Designing a Minibinder for a Folate Pathway Kinase

How can a small protein hold on to a surface where greasy and charged side chains lie side by side? At this site on 2-amino-4-hydroxy-6-hydroxymethyldihydropteridine diphosphokinase, from an Actinomycetota bacterium, leucine, alanine and isoleucine share a helix with lysine and glutamate. Covering nonpolar groups releases water favorably, but covering a charge is costly unless it finds a partner.

Target sequence: MIAIISIGSNLGDRHDYLQFAVDQIAATSKTLITKVSSVYETAPQIVLDQPNFLNAIIEVESELTPLALLAELKKIEIAAKRERGIPNGPRTLDTDIIYCSESLVSTEELQLPHPRADQRQFVLLPWLEIDPNAVLGDKGSVADLSAKLGDQGVIKAPGLRLV

The starting design is a helical minibinder of 75 residues: SKYDFFKAQFKSEEEALEFLEELYDFFTEEELKEILKVYGFSDENAEEFLEVMKRYKETGEGKEELKRIIARALA

All structures and binding effects described here come from computation rather than experiment. Each mutant is made from the running best and compared with it, and every replacement is in the binder.

1. Q: What does Glu34Arg, in the third helix, do to the starting design? A: It is predicted to weaken binding. Glu34 only grazes the target's Leu67, and the mutant cannot be placed reliably on the target. So light a contact does not explain the loss.

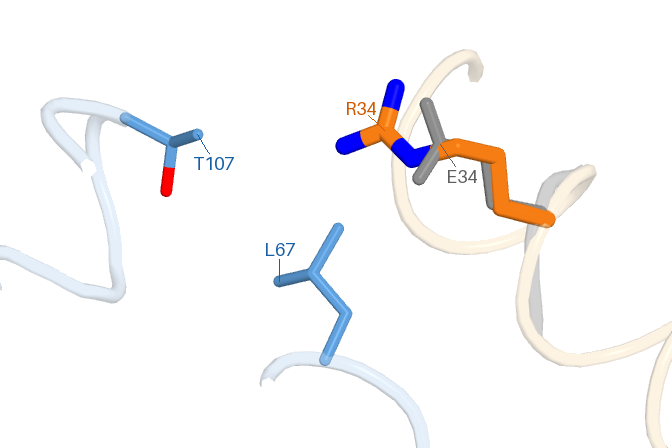
Glu34Arg, laid onto the earlier design's pose near target Leu67 and Thr107, with the old side chain gray, the new one orange and target residues blue. These views use one predicted model apiece and draw its polar contacts as dashes; the description keeps to bonds found in a majority of the models.

2. Q: How does Tyr3His/Glu18Pro/Glu22Asp fare? A: This mutant is a poorer predicted binder, with no dependable pose. In the running best, Tyr3 brushes the target's Ser29, Glu18 forms a salt bridge with its Arg82, and Glu22 rests against its Ile78. Proline removes a charge and may distort the second helix, while aspartate shortens the reach of position 22, but their effects cannot be separated.

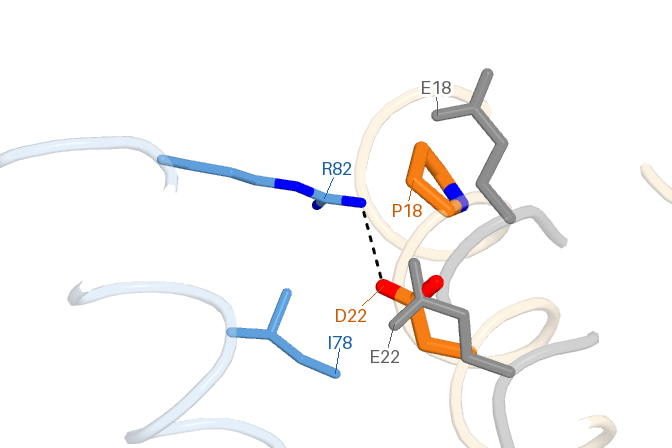
Glu22Asp and Glu18Pro with target Ile78 and Arg82.

3. Q: What follows from adding a hydroxyl group with Phe19Tyr? A: Predicted binding weakens. Phe19, in the second helix, lies against the target's Lys75 and Ile78, whereas the mutant's placement is uncertain. The space may suit a plain ring and offer little room or no partner for a hydroxyl.

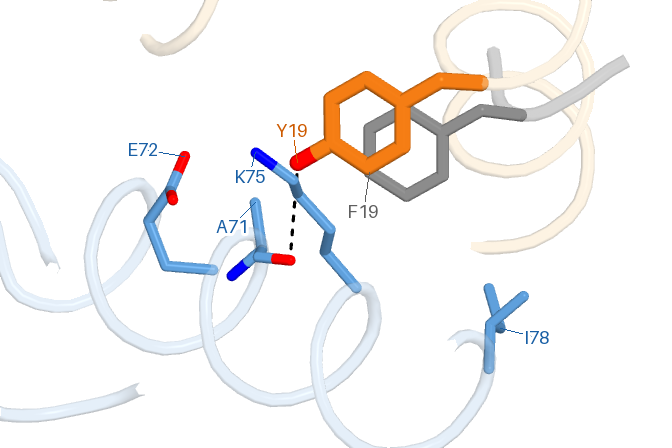
Phe19Tyr with target Ala71, Glu72, Lys75 and Ile78.

4. Q: What about reversing a charge with Glu18Arg? A: The result is a poorer predicted binder. Glu18 pairs with the target's Arg82, and an arginine would likely turn that attraction into repulsion. No trustworthy pose emerges to confirm this, though it fits the earlier mutant that also lost this acid.

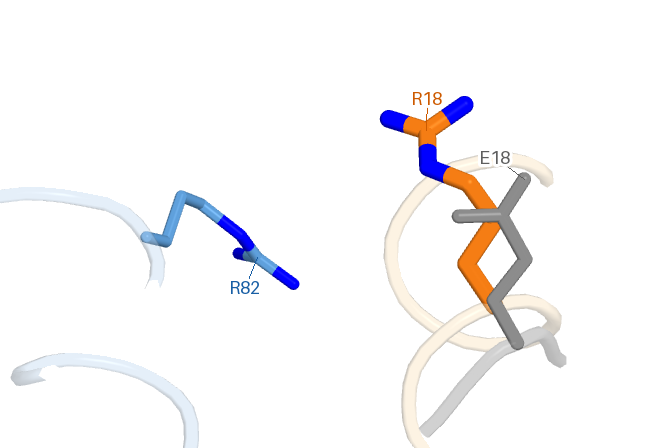
Glu18Arg with target Arg82.

5. Q: How does Phe27Arg/Ile35Phe/Tyr39Ile compare? A: The combination is predicted to weaken binding, and its pose is unresolved. Phe27, in the loop after the second helix, covers the target's Leu67, Leu70 and Ala71 and touches its Glu109. In the third helix, Ile35 meets target Leu67 and Ala71, and Tyr39 hydrogen-bonds to target Glu72. A charge on the nonpolar patch, extra bulk beside it or the missing hydroxyl could each contribute.

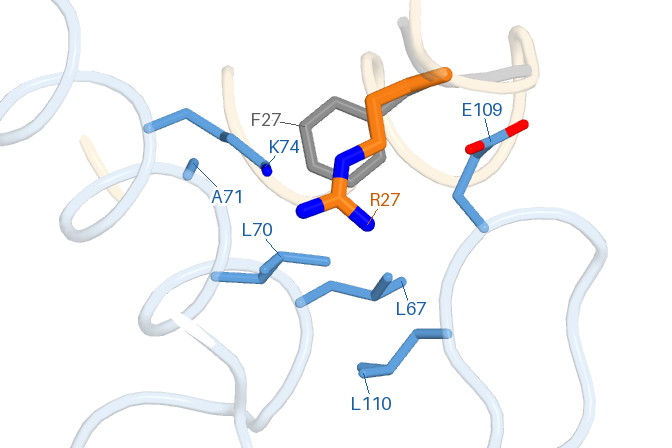
Phe27Arg, laid onto the earlier design's pose, with target residues including Leu67, Leu70, Ala71 and Glu109.

6. Q: And Phe27Tyr on its own? A: It makes a poorer predicted binder. The original ring sits among the target's Leu67, Leu70 and Ala71, none of whose side chains can hydrogen-bond to a hydroxyl. The mutant has no reliable pose, but the outcome suggests a close, nonpolar fit that tolerates little change.

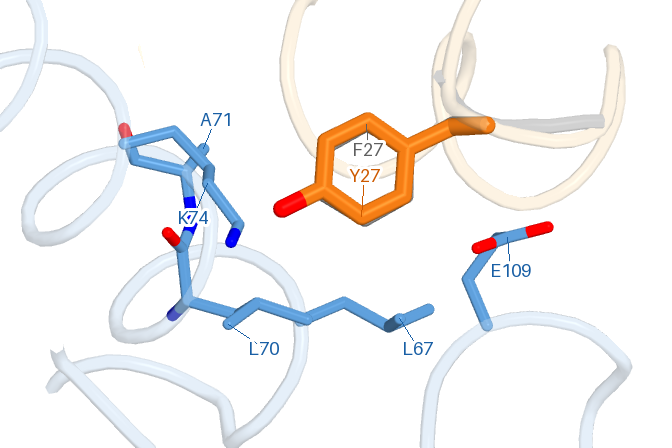
Phe27Tyr, laid onto the earlier design's pose, with target Leu67, Leu70, Ala71, Lys74 and Glu109.

7. Q: What happens with Glu22Phe, in the second helix? A: This replacement is predicted to strengthen binding. Glu22 leans on the target's Ile78, while Phe22 reaches both Ile78 and Lys74. A broad ring plausibly covers the isoleucine and the lysine's hydrocarbon stem better than an acid does. Elsewhere, the binder's Glu31 now lies close to the like-charged target Glu109. The mutant becomes the running best.

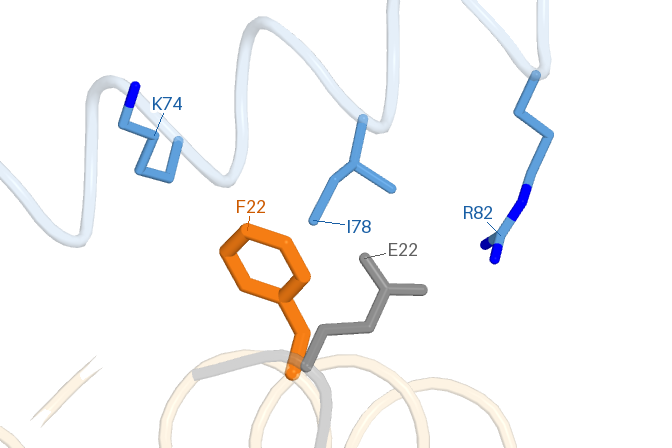
Glu22Phe with target Lys74, Ile78 and Arg82.

8. Q: Where does Glu31Ser/Val38Ala/Asp43Glu lead? A: To a better predicted binder, and all three replacements are kept. Glu31, in the third helix, lies against the target's Leu67 and Thr107 and near its Glu109; Ser31 instead hydrogen-bonds to Glu109. The binder's Thr28 also gains backbone and side-chain hydrogen bonds to that glutamate and touches target Glu108. Ala38 only skims target Ala68, where valine sat more firmly, and position 43 makes no lasting contact either way. Some packing is lost, of Phe27 on target Leu67 and Tyr39 on target Glu72. Trading repulsion for hydrogen bonds is a plausible explanation, although Glu31Ser is not tested alone.

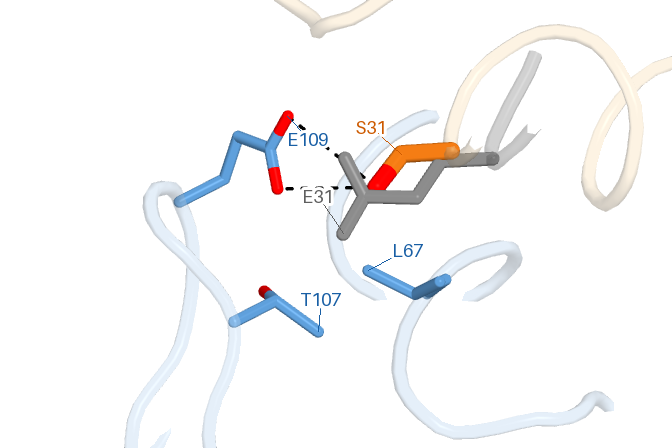
Glu31Ser with target Leu67, Thr107 and Glu109.

9. Q: What is the effect of Phe27Asn? A: Predicted binding is much weaker, and the mutant finds no convincing placement. Phe27 in the running best contacts the target's Leu70, Ala71 and Glu109. A small polar amide probably leaves the nonpolar residues poorly covered, in keeping with the arginine and tyrosine results.

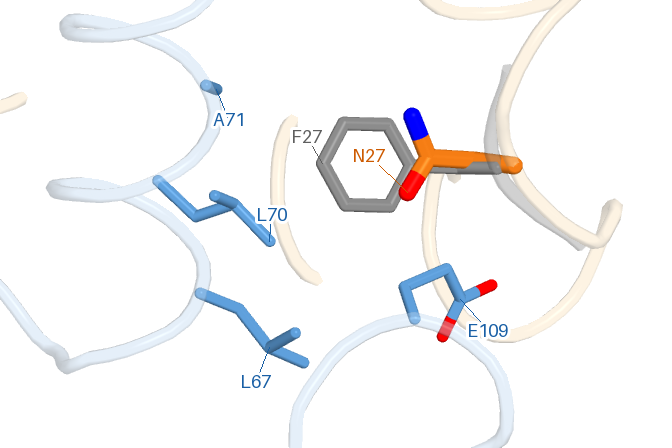
Phe27Asn, laid onto the earlier design's pose, with target Leu67, Leu70, Ala71 and Glu109.

10. Q: How does Phe5Leu/Phe26Gln/Ile35Glu turn out? A: It is a far poorer predicted binder, with an uncertain pose. Beforehand, Phe5 in the first helix touches the target's Ser29 and Leu64, Phe26 in the second lies on its Lys74 and Glu109, and Ile35 covers its Leu67 and Ala71. An acid facing that nonpolar pair looks costly, as does losing the ring at 26, but neither effect is isolated.

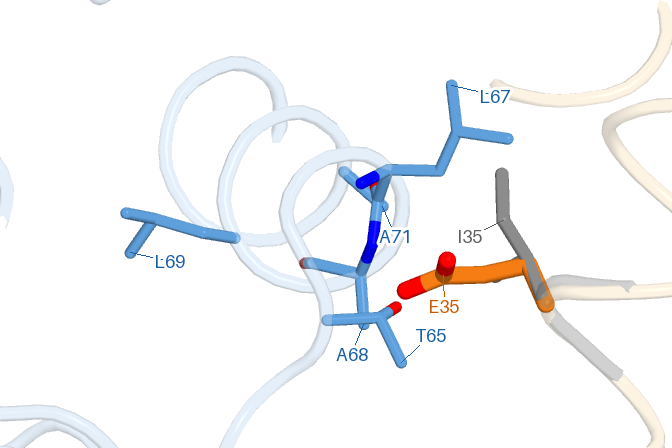
Ile35Glu, laid onto the earlier design's pose, with target residues including Leu67, Ala68 and Ala71.

11. Q: What comes of Leu23Pro/Phe27Met/Tyr39Phe? A: Together they are predicted to weaken binding greatly, leaving no well-defined complex. Leu23 and Phe27 both contact the target's Ala71, and Tyr39 hydrogen-bonds to its Glu72. Proline may disrupt the second helix, methionine lacks the ring's flat shape, and phenylalanine cannot make tyrosine's hydrogen bond. Any of these could matter.

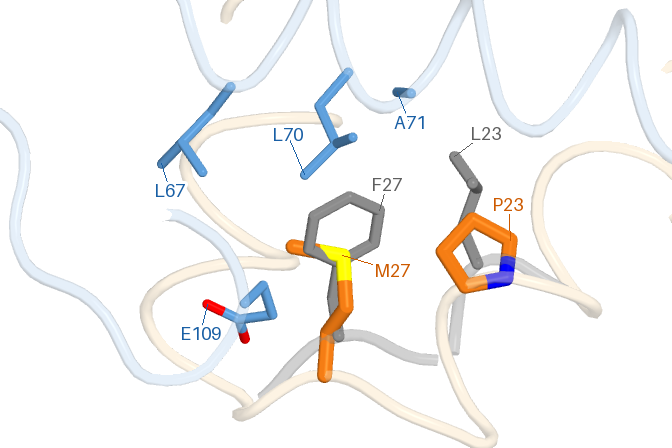
Phe27Met and Leu23Pro, laid onto the earlier design's pose, with target Leu67, Leu70, Ala71 and Glu109.

12. Q: What does Phe19Ile do? A: It yields a poorer predicted binder. Phe19 now rests on the target's Lys75, and Ile19 touches both Lys75 and Ile78, while Tyr39 regains packing on target Glu72. However, Phe22 loses target Lys74 and Leu23 loses target Ala71. Taken with the tyrosine result, this suggests that phenylalanine's particular shape helps seat the second helix.

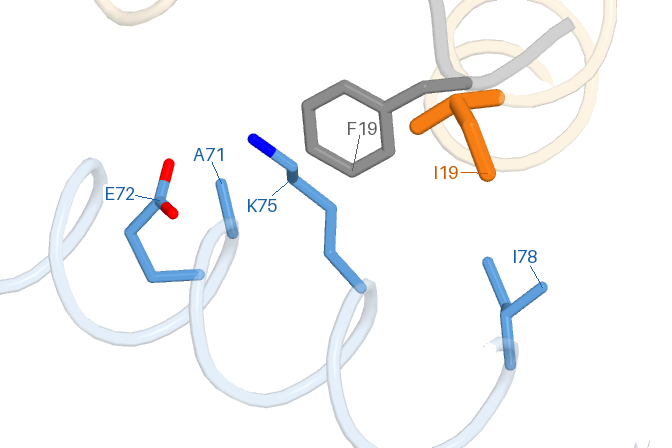
Phe19Ile with target Ala71, Glu72, Lys75 and Ile78.

13. Q: How about Gln9Tyr/Phe19Tyr/Thr28Asp? A: This set is predicted to weaken binding sharply, and its pose cannot be trusted. In the running best, Gln9 in the first helix hydrogen-bonds to the target's Glu72 and Lys75, Phe19 lies on Lys75, and Thr28 in the loop bonds to target Glu109. Aspartate would bring like charges together, and tyrosine may not reproduce glutamine's bonds. Phe19Tyr was already unfavorable alone in an earlier design, so the others' share is unclear.

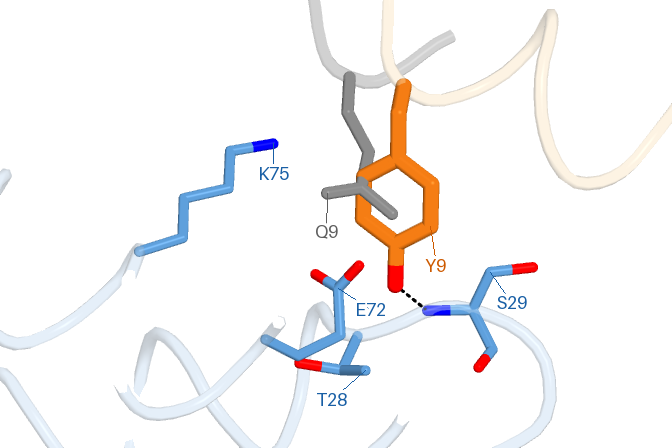
Gln9Tyr with target Thr28, Ser29, Glu72 and Lys75.

14. Q: What changes with Phe5Arg? A: The design becomes a better predicted binder and takes over as the running best. Phe5 touches the target's Ser29 and Leu64, but Arg5 has no persistent target contact. Meanwhile the binder's Glu15 gains a salt bridge with target Arg82. The benefit may be indirect, through a shift in how the binder sits; the contacts at position 5 do not explain it.

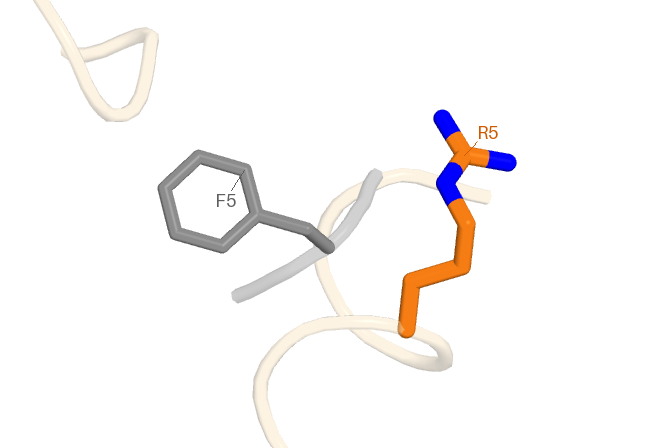
Phe5Arg, with the old binder laid onto the new pose and no target residue close enough to be drawn.

15. Q: How does Ala16Gly/Thr28Ser/Ala71Glu perform? A: It is predicted to strengthen binding, and all three replacements carry forward. Ser28 keeps threonine's backbone and side-chain hydrogen bonds to the target's Glu109 but no longer touches its Glu108. Binder positions 16 and 71, in the second and fifth helices, make no sustained target contact before or after. The contacts leave the gain unexplained, though they suggest that position 28 needs its hydroxyl more than its methyl group.

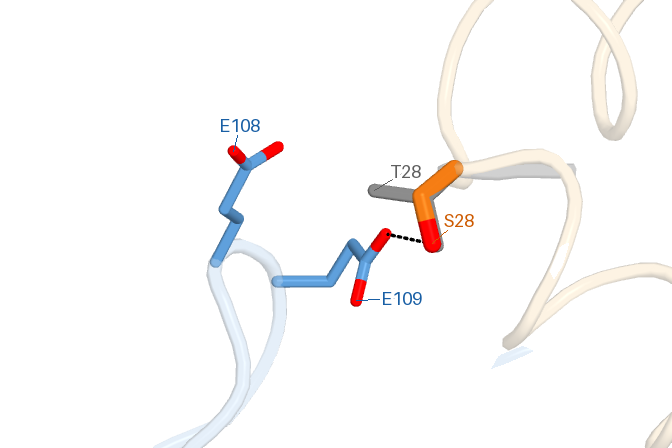
Thr28Ser with target Glu108 and Glu109.

16. Q: What is the result of Phe22Leu? A: The mutant is a much poorer predicted binder. Phe22 spans the target's Lys74 and Ile78, while Leu22 retains only Ile78, as the original glutamate did. Being nonpolar is apparently not enough here: the side chain seems to need the breadth to reach Lys74 too.

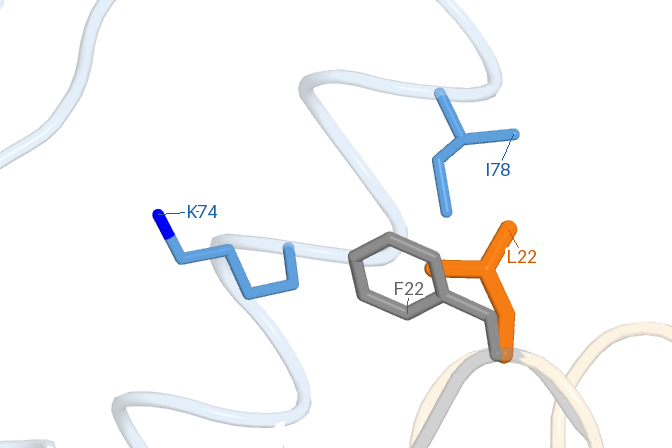
Phe22Leu with target Lys74 and Ile78.

The best design overall is mutant 15, a far better predicted binder than the start, with a confidently modelled interface. It carries Phe5Arg/Ala16Gly/Glu22Phe/Thr28Ser/Glu31Ser/Val38Ala/Asp43Glu/Ala71Glu.

Final sequence: SKYDRFKAQFKSEEEGLEFLEFLYDFFSEESLKEILKAYGFSEENAEEFLEVMKRYKETGEGKEELKRIIERALA

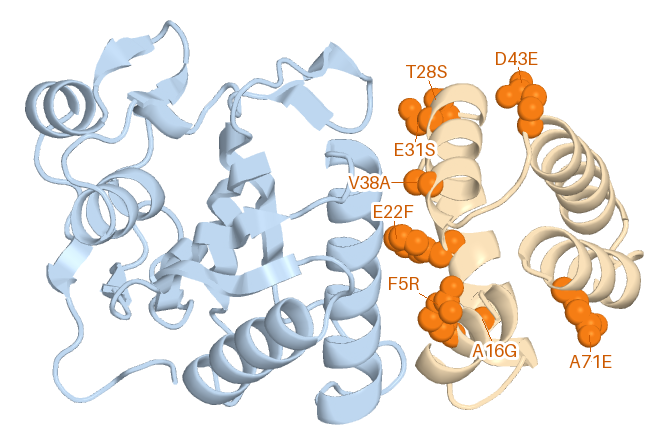
The whole final complex, with the target pale blue, the binder pale orange and side chains that differ from the start as orange spheres.

What does this target want from a binder? The predictions favor a nonpolar center laid along its helix. Phe27 covers target Leu67, Leu70 and Ala71, supported by Leu23 and Ile35. Phe22 spans target Lys74 and Ile78, Phe26 adds contact with Lys74, and Phe10 and Phe19 lie on target Lys75. Single replacements support phenylalanine specifically at binder positions 19, 22 and 27; the evidence for the other packing positions is less direct.

Around that center, the predictions favor polar partners for the target's charges: small hydroxyl side chains at 28 and 31 for Glu109, Tyr39 for Glu72, Gln9 for Lys75, and an acid for Arg82, supplied first by Glu18 and finally by Glu15. They argue against polar groups or other shapes in place of the three key rings, and against a positive charge facing target Arg82. More tentatively, since these come only in combined mutants, they discourage acids beside target Glu109 or on the nonpolar patch, and prolines in the binder's second helix.